Shaping a minibinder against a methyltransferase type 11 domain

How does a small helical protein hold on to a surface built largely from loops? The site on this target, a methyltransferase type 11 domain-containing protein from Alphaproteobacteria, mixes small nonpolar residues with exposed backbone and polar side chains. A binder must cover the greasy patches while replacing the hydrogen bonds that polar groups lose when water leaves. All structures and binding effects here come from a predictive model, not from experiments.

The target sequence is: MDATNTPNPADDSAPAAAVCEVLHVGCGPARKAHMPAAFHGDDWREVRCDIDETAEPDIVANMMDLGVIADGRFDAVYSSHNIEHVFAHEVPVVLREFARVLKDDGVLVITCPDVQSLGAALAAGHLVEPLYQSAAGPISAVDILWGHRASIAAGKVYMAHKCGFTGQVLVDTLVQSGFARAACAQQAGAFALWAVATKAEASPEQLEALRRRYLPC

The starting binder, 69 residues long, is: MRKKYFPNLTEKEVEAFEKAVDYLFKNGSMDPHDLAQEFSNGMEDLTFEQLAEYFKEQYGVDLYELAKQ

Predicted complex (target, then binder):
Amino acid sequence: MDATNTPNPADDSAPAAAVCEVLHVGCGPARKAHMPAAFHGDDWREVRCDIDETAEPDIVANMMDLGVIADGRFDAVYSSHNIEHVFAHEVPVVLREFARVLKDDGVLVITCPDVQSLGAALAAGHLVEPLYQSAAGPISAVDILWGHRASIAAGKVYMAHKCGFTGQVLVDTLVQSGFARAACAQQAGAFALWAVATKAEASPEQLEALRRRYLPC
Amino acid sequence: MRKKYFPNLTEKEVEAFEKAVDYLFKNGSMDPHDLAQEFSNGMEDLTFEQLAEYFKEQYGVDLYELAKQ
Repeated sequence: MDATNTPNPADDSAPAAAVCEVLHVGCGPARKAHMPAAFHGDDWREVRCDIDETAEPDIVANMMDLGVIADGRFDAVYSSHNIEHVFAHEVPVVLREFARVLKDDGVLVITCPDVQSLGAALAAGHLVEPLYQSAAGPISAVDILWGHRASIAAGKVYMAHKCGFTGQVLVDTLVQSGFARAACAQQAGAFALWAVATKAEASPEQLEALRRRYLPC
Repeated sequence: MRKKYFPNLTEKEVEAFEKAVDYLFKNGSMDPHDLAQEFSNGMEDLTFEQLAEYFKEQYGVDLYELAKQ
């Protein structure tokens, strides 16, 4: 089911219309423009959530306990590179909170590292050899598996990864954690997974439409 | 005093970054999902010089010019 409303005029505010709301969990410095393009229109309002109040989120909370947020509150949840920062047994706790705060027809859009995409490099013994260049410098398999080494060395130990996913593991975990359906895709060249998940049952056609709408791949 | 996100940027430099992102979005040169990867790699900790170099190399955008506005 699509989240739709009547957009207000070109002003970015939407005081009277039924604007859809997306909870951006673990938002950090990111803003609405940094999210998937589906969320950019005036028919969407971002509600920012982060455990770190210095990110100036709308809601300061741990993603394992969103108790300040009512059941069925949001049309969508967006989470970018956050679920790998809890232990594997904690992932279902996080995902059930995401499902709980979503409306019955709501969707989760989630991205995280893709461990499977590293298989060839790891089989060749390439753990620290650069795989691609980022704004902060070269990125190797070790950074994708265990978190960005330079950031961790600078004191940001919270960037360390505590678990990992393949596409199938992510889909299975979503379906076991409060979602009825999920579709997952690998993002070419980025070593990342993207998934969309629904609380309501969805036909394969409906799920594919959601994938095309919300995912970059 | 608590540091804001983007601790090595001035307010004007953050605005330049945001203007660049918005522009690249609207003209189709940047996929917003690319930023998800960059933030996971510590983009928020860059100096403005590093960020400007990246935007120039990757997108042909001059953040120094945007920061003058």

Each trial makes substitutions in the current lead, the best binder so far, and is compared with it. The starting binder is the first lead.

Trial 1 makes Tyr5→Phe in a binder loop, where the tyrosine rests against the target's Gly28, Pro29 and Ala55. The predicted effect is negative. Phenylalanine keeps all three contacts, while the binder's His33 trades the target's Pro36 for Gln187. Only a hydroxyl has been removed, and the contacts do not explain the setback.

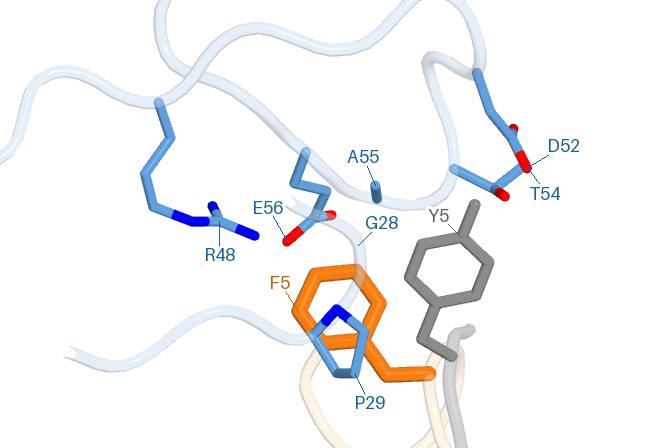
Tyr5→Phe near the target's Gly28, Pro29 and Ala55, with the old side chain gray, the new one orange and target residues blue. In every panel, a dashed line is a polar contact in that particular model; the description keeps to bonds found in a majority of the models.

Trial 2 combines Phe39→Glu/Asn41→Val in the binder's second helix. Phe39 covers the target's Pro29, Ala30 and His34. Asn41 hydrogen-bonds to the target's Tyr132, lies against Ser134 and Ile139, and makes a backbone hydrogen bond to His148. The variant is far less likely to bind, by the model, and has no reliable placement. Putting a charge on a largely nonpolar patch and removing a hydrogen-bonding amide could each be costly.

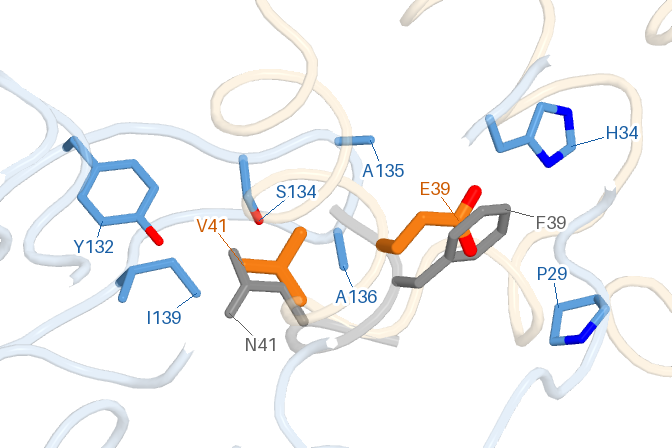
Phe39→Glu/Asn41→Val laid onto the lead's pose, near the target's Pro29, His34, Tyr132 and Ile139.

Trial 3 pairs Tyr5→Phe/Leu46→His, changing the ring beside the target's Pro29 and a loop leucine that sits on the target's Ala135 and Ala136. The pair is predicted to be very harmful, leaving the binding geometry uncertain. Since Phe5 alone costs less, suspicion falls on His46, whose polar ring is probably a poor partner for two methyl groups.

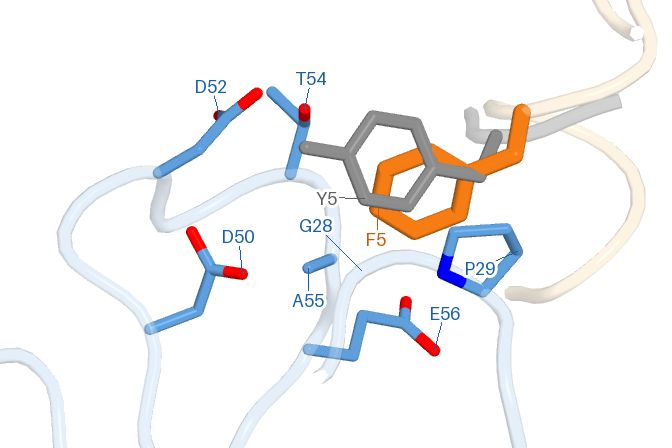
Tyr5→Phe with the target's Gly28, Pro29, Thr54 and Ala55.

Trial 4 brings Arg2→Tyr/Lys4→Leu to the binder's N-terminal loop. Arg2 has no consistent partner, and Lys4 only grazes the target's Thr54 and Glu56. The predicted effect is strongly negative, and the model cannot place the binder with confidence. Such sparse contacts explain little, although losing two positive charges near an acidic residue might matter.

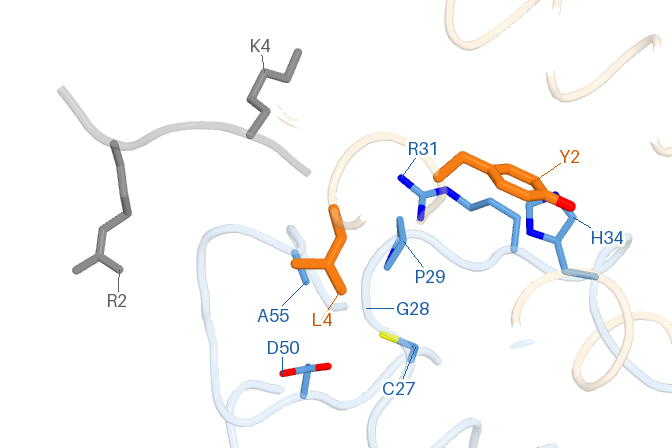
Arg2→Tyr/Lys4→Leu overlaid on the lead's pose, near the target's Gly28, Pro29 and Ala55.

Trial 5 tests Tyr54→Leu in the binder's third helix, where the ring lies against the target's Ser134 and Ala135. By the model, binding becomes much less likely, and no dependable complex emerges. Leucine is shorter and lacks a flat face, so it may fail to cover this loop or to support the neighboring binder residues.

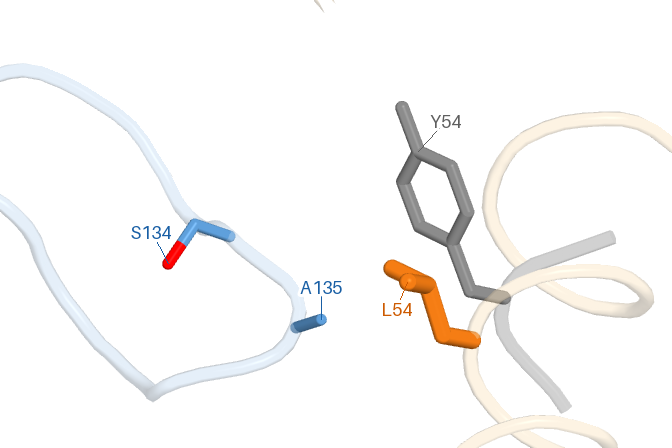
Tyr54→Leu beside the target's Ser134 and Ala135.

Trial 6 makes Phe39→Tyr/Asn41→Phe, altering the ring on the target's Pro29, Ala30 and His34 and the amide bonded to its Tyr132. The predicted effect is negative. Tyr39 keeps Pro29 and Ala30 but loses His34. Phe41 touches Tyr132, Ile139 and His148 and retains the backbone bond, but cannot hydrogen-bond to Tyr132. The salt bridge from the binder's Glu44 to the target's Lys156 also goes. Added bulk seemingly fails to repay the lost polar contacts, though neither substitution is isolated.

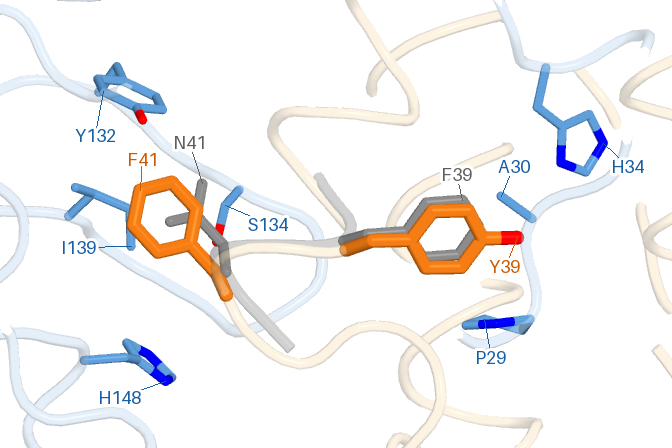
Phe39→Tyr/Asn41→Phe among the target's Pro29, Ala30, His34, Tyr132, Ile139 and His148.

Trial 7 introduces Gln37→Tyr in the second helix. The glutamine touches the target's Tyr132 and Ala190, hydrogen-bonding to the former and to the backbone of the latter. The substitution is predicted to be harmful, and the binder's position becomes doubtful. A flexible amide can both donate and accept hydrogen bonds, and a rigid phenol probably cannot reach the same two partners.

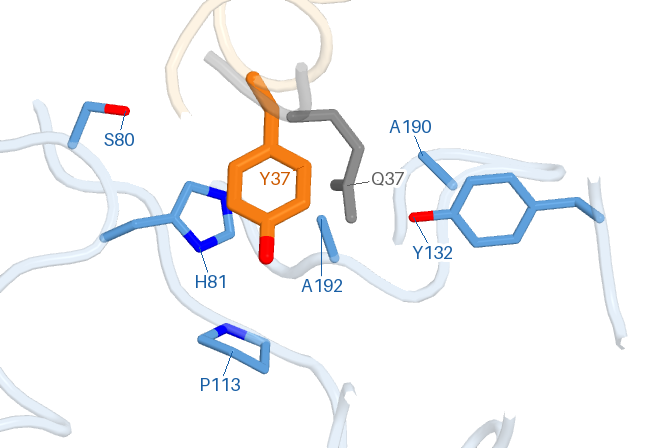
Gln37→Tyr superimposed on the lead's pose, near the target's His81, Tyr132 and Ala190.

Trial 8 joins Phe17→Pro/Gln37→Gly. Phe17, in the binder's first helix, only brushes the target's His34, while Gln37 bridges the target's Tyr132 and Ala190. This variant is much less likely to bind, by the model, with no trustworthy pose. Glycine deletes the bridging side chain, and both proline and glycine tend to destabilize helices, so either substitution could be responsible.

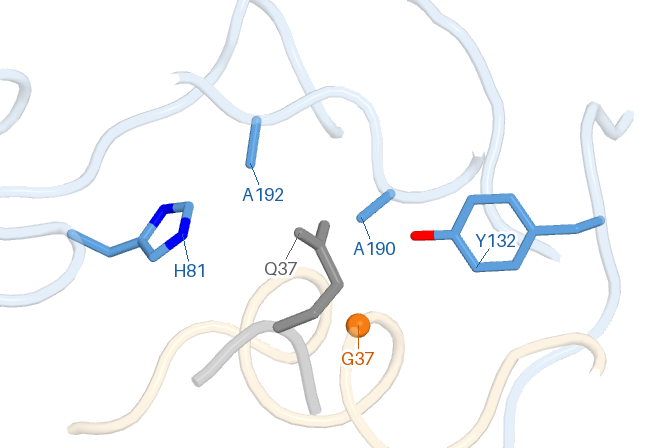
Gln37→Gly with the target's His81, Tyr132, Ala190 and Ala192.

Trial 9 makes Phe17→Met alone, at that same marginal contact with the target's His34. The predicted effect is strongly negative, and the complex is poorly defined. The interface offers little explanation. Perhaps the ring helps organize the binder itself in a way that a flexible, unbranched chain cannot.

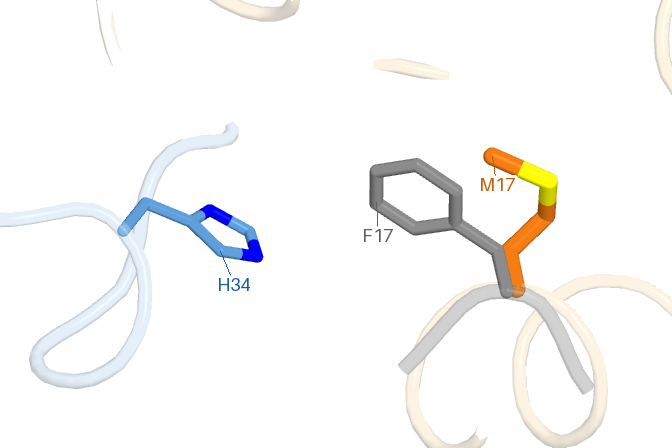
Phe17→Met laid onto the lead's pose, beside the target's His34.

Trial 10 combines Phe17→Lys/Phe25→Tyr in the first helix. Phe17 skims the target's His34, and Phe25 leans on the target's Ala33 and His40. Together they are predicted to be very harmful, and the model finds no convincing arrangement. A charge at position 17 may disturb the binder's own packing, but the new hydroxyl at 25 cannot be ruled out.

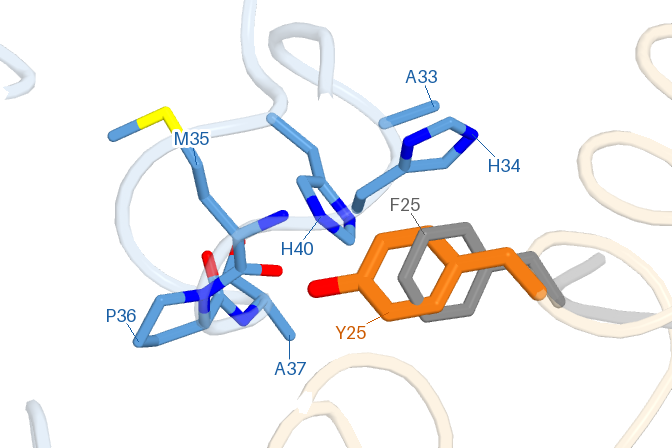
Phe25→Tyr overlaid on the lead's pose, near the target's Ala33, His34 and His40.

Trial 11 tries Gln37→Trp, again replacing the amide that links the target's Tyr132 and Ala190. Binding is far less likely, by the model, and the binder has no settled position. Tryptophan is bulkier than tyrosine and fares worse, which suggests that this spot has limited room and specific hydrogen-bonding needs.

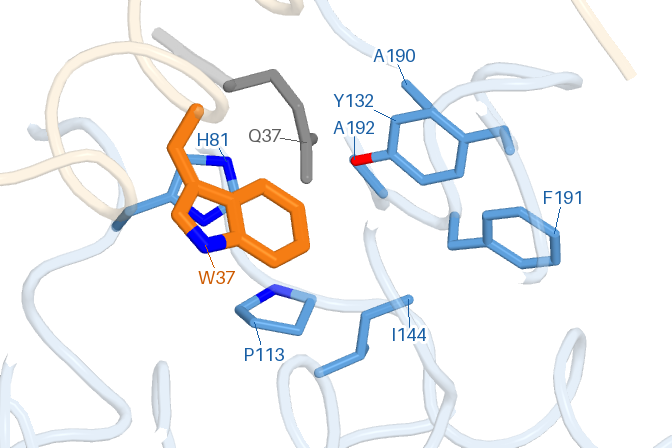
Gln37→Trp among the target's His81, Tyr132, Ala190 and Phe191.

Trial 12 makes Asn41→Leu/Leu46→Asp. Asn41 bonds to the target's Tyr132, and Leu46 covers the target's Ala135 and Ala136. The predicted effect is strongly negative, with no credible docking. The pair puts a hydrocarbon where a hydrogen bond was and a charge where nonpolar packing was, and either mismatch might suffice.

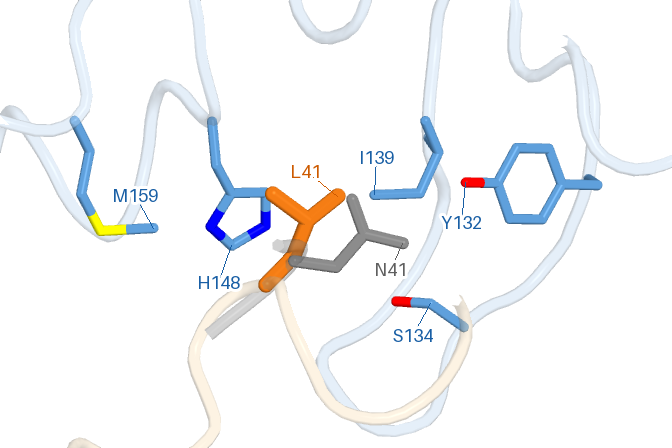
Asn41→Leu superimposed on the lead's pose, near the target's Tyr132, Ser134, Ile139 and His148.

Trial 13 places Pro32→Trp early in the second helix, where proline makes only glancing contact with the target's His34, Met35, Ala37 and His40. The substitution is predicted to be very helpful, and the variant becomes the current lead. Trp32 spreads over the target's Met35, Pro36, Ala37, Trp194, Leu215 and Pro216. The binder shifts, and its His33 gains a hydrogen bond to the target's Gln187. Covering this nonpolar patch plausibly helps, but so might removing proline's constraint on the backbone.

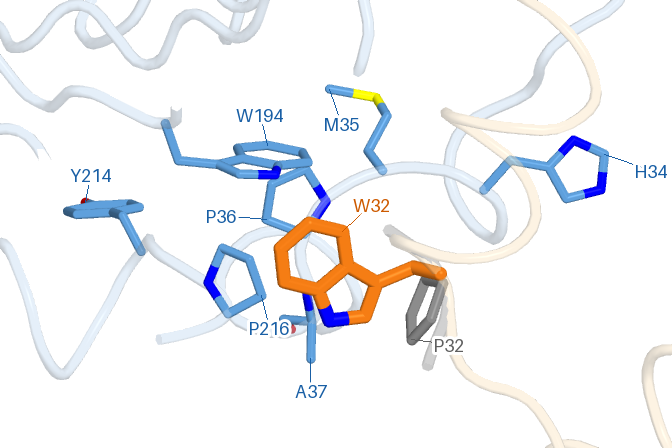
Pro32→Trp with the target's Met35, Pro36, Ala37, Trp194 and Pro216.

Trial 14 adds Tyr5→Phe/Asn41→Asp to the Trp32 lead. Tyr5 now touches the target's Pro29 and Arg31, and Asn41 retains its original partners. The pair is predicted to be harmful. Phe5 keeps the tyrosine's contacts, and Asp41 still hydrogen-bonds to the target's Tyr132 but loses the backbone bond to His148. A partly buried charge may be unfavorable, though Phe5 could share the blame.

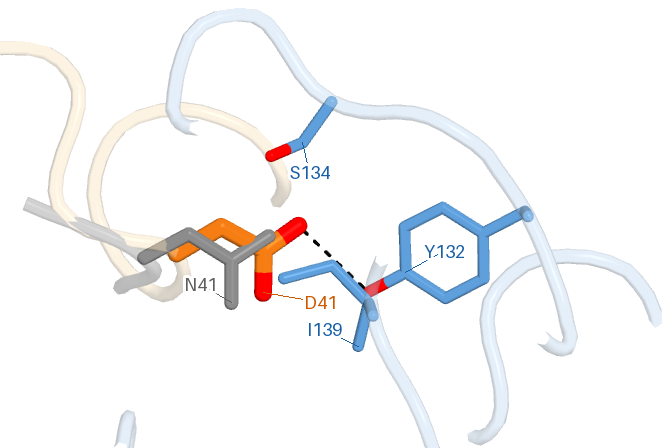
Asn41→Asp beside the target's Tyr132, Ser134 and Ile139.

Trial 15 makes Tyr5→Phe/Trp32→Ser, changing the ring on the target's Pro29 and Arg31 and the indole spanning its Met35 and Trp194 patch. The predicted effect is positive, and both substitutions enter the current lead. Of that patch, Ser32 touches only Met35. The binder shifts again: Phe5 settles on the target's Gly28, Pro29, Thr54 and Ala55, while the binder's Val21 packs against the target's His34 and its Asp22 hydrogen-bonds there. A large residue at 32 is thus not essential. Since Phe5 alone was unfavorable earlier, the gain may lie in how the pair reseats the binder.

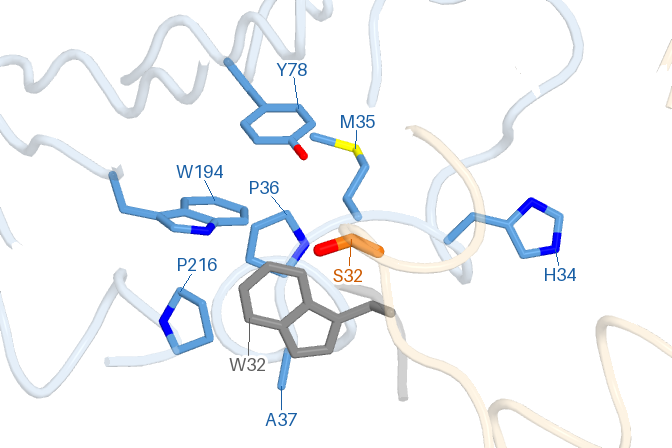
Trp32→Ser near the target's His34, Met35, Pro36 and Trp194.

Trial 16 tests Ser32→Trp/Leu46→Ala, where the serine touches the target's Met35 and the leucine covers its Ala135 and Ala136. The variant is much less likely to bind, by the model. Trp32 regains a broad footprint, but Ala46 hardly reaches Ala135, and the binder's Val21 and Asp22 let go of the target's His34. Both the stripped alanine patch and the loosened first helix could contribute.

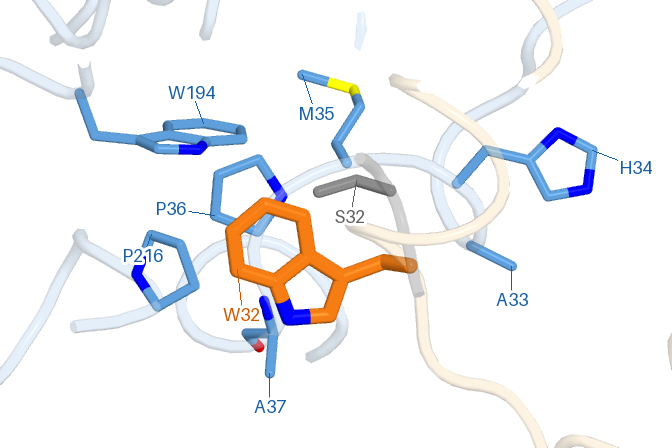
Ser32→Trp with the target's His34, Met35, Pro36, Trp194 and Pro216.

Trial 17 applies Phe17→Leu/Asp31→Thr to the Phe5/Ser32 lead. Here Phe17 has no lasting target contact, and Asp31, just before the second helix, only grazes the target's Gln187. The pair is predicted to be helpful and is carried forward. Neither new residue steadily touches the target, although the binder's Ser32 now reaches the target's Pro36. The contacts leave the gain unexplained. Branched leucine may pack within the binder better than methionine did, or threonine may adjust the start of the helix.

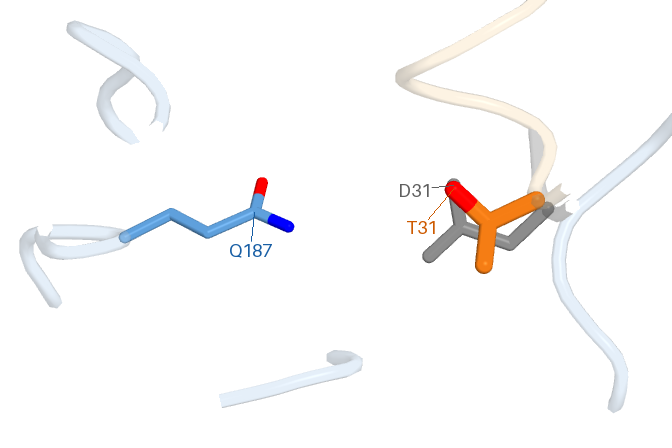
Asp31→Thr near the target's Gln187.

This last lead is the best design overall. It carries Tyr5→Phe/Phe17→Leu/Asp31→Thr/Pro32→Ser, has a confidently predicted interface, and is far more likely to bind than the starting design, by the model.

Its sequence is: MRKKFFPNLTEKEVEALEKAVDYLFKNGSMTSHDLAQEFSNGMEDLTFEQLAEYFKEQYGVDLYELAKQ

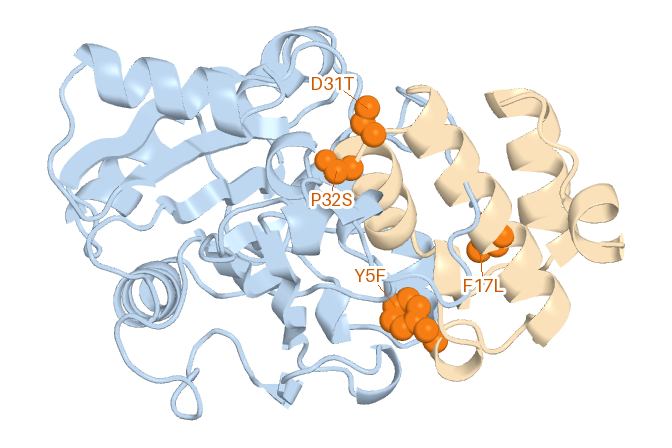
The final complex, with the target pale blue, the binder pale orange and side chains that differ from the start as orange spheres.

For this target, the predictions favor a polar center with nonpolar flanks. The center uses amides at binder positions 37 and 41: glutamine links the target's Tyr132 to the Ala190 backbone, and asparagine bonds to Tyr132 beside Ile139 and His148. On one flank, the binder's Leu46 and Tyr54 cover the target's loop from Ser134 to Ala136. On the other, aromatic rings at binder positions 5, 6 and 39 gather around the target's Pro29. The binder's Val21, Asp22, Phe25 and Leu35 surround the target's His34, and salt bridges join the binder's Glu44 and Asp45 to the target's Lys156, and its Arg2 to the target's Glu56.

At binder position 32, the predictions favor serine or tryptophan over proline, with serine, alongside Phe5, in the best design. They disfavor aromatics at 37, leucine at 54 and methionine at 17. Replacing Asn41, putting a charge at 39, or making 46 small or polar also looks unwise, though that evidence comes only from paired substitutions.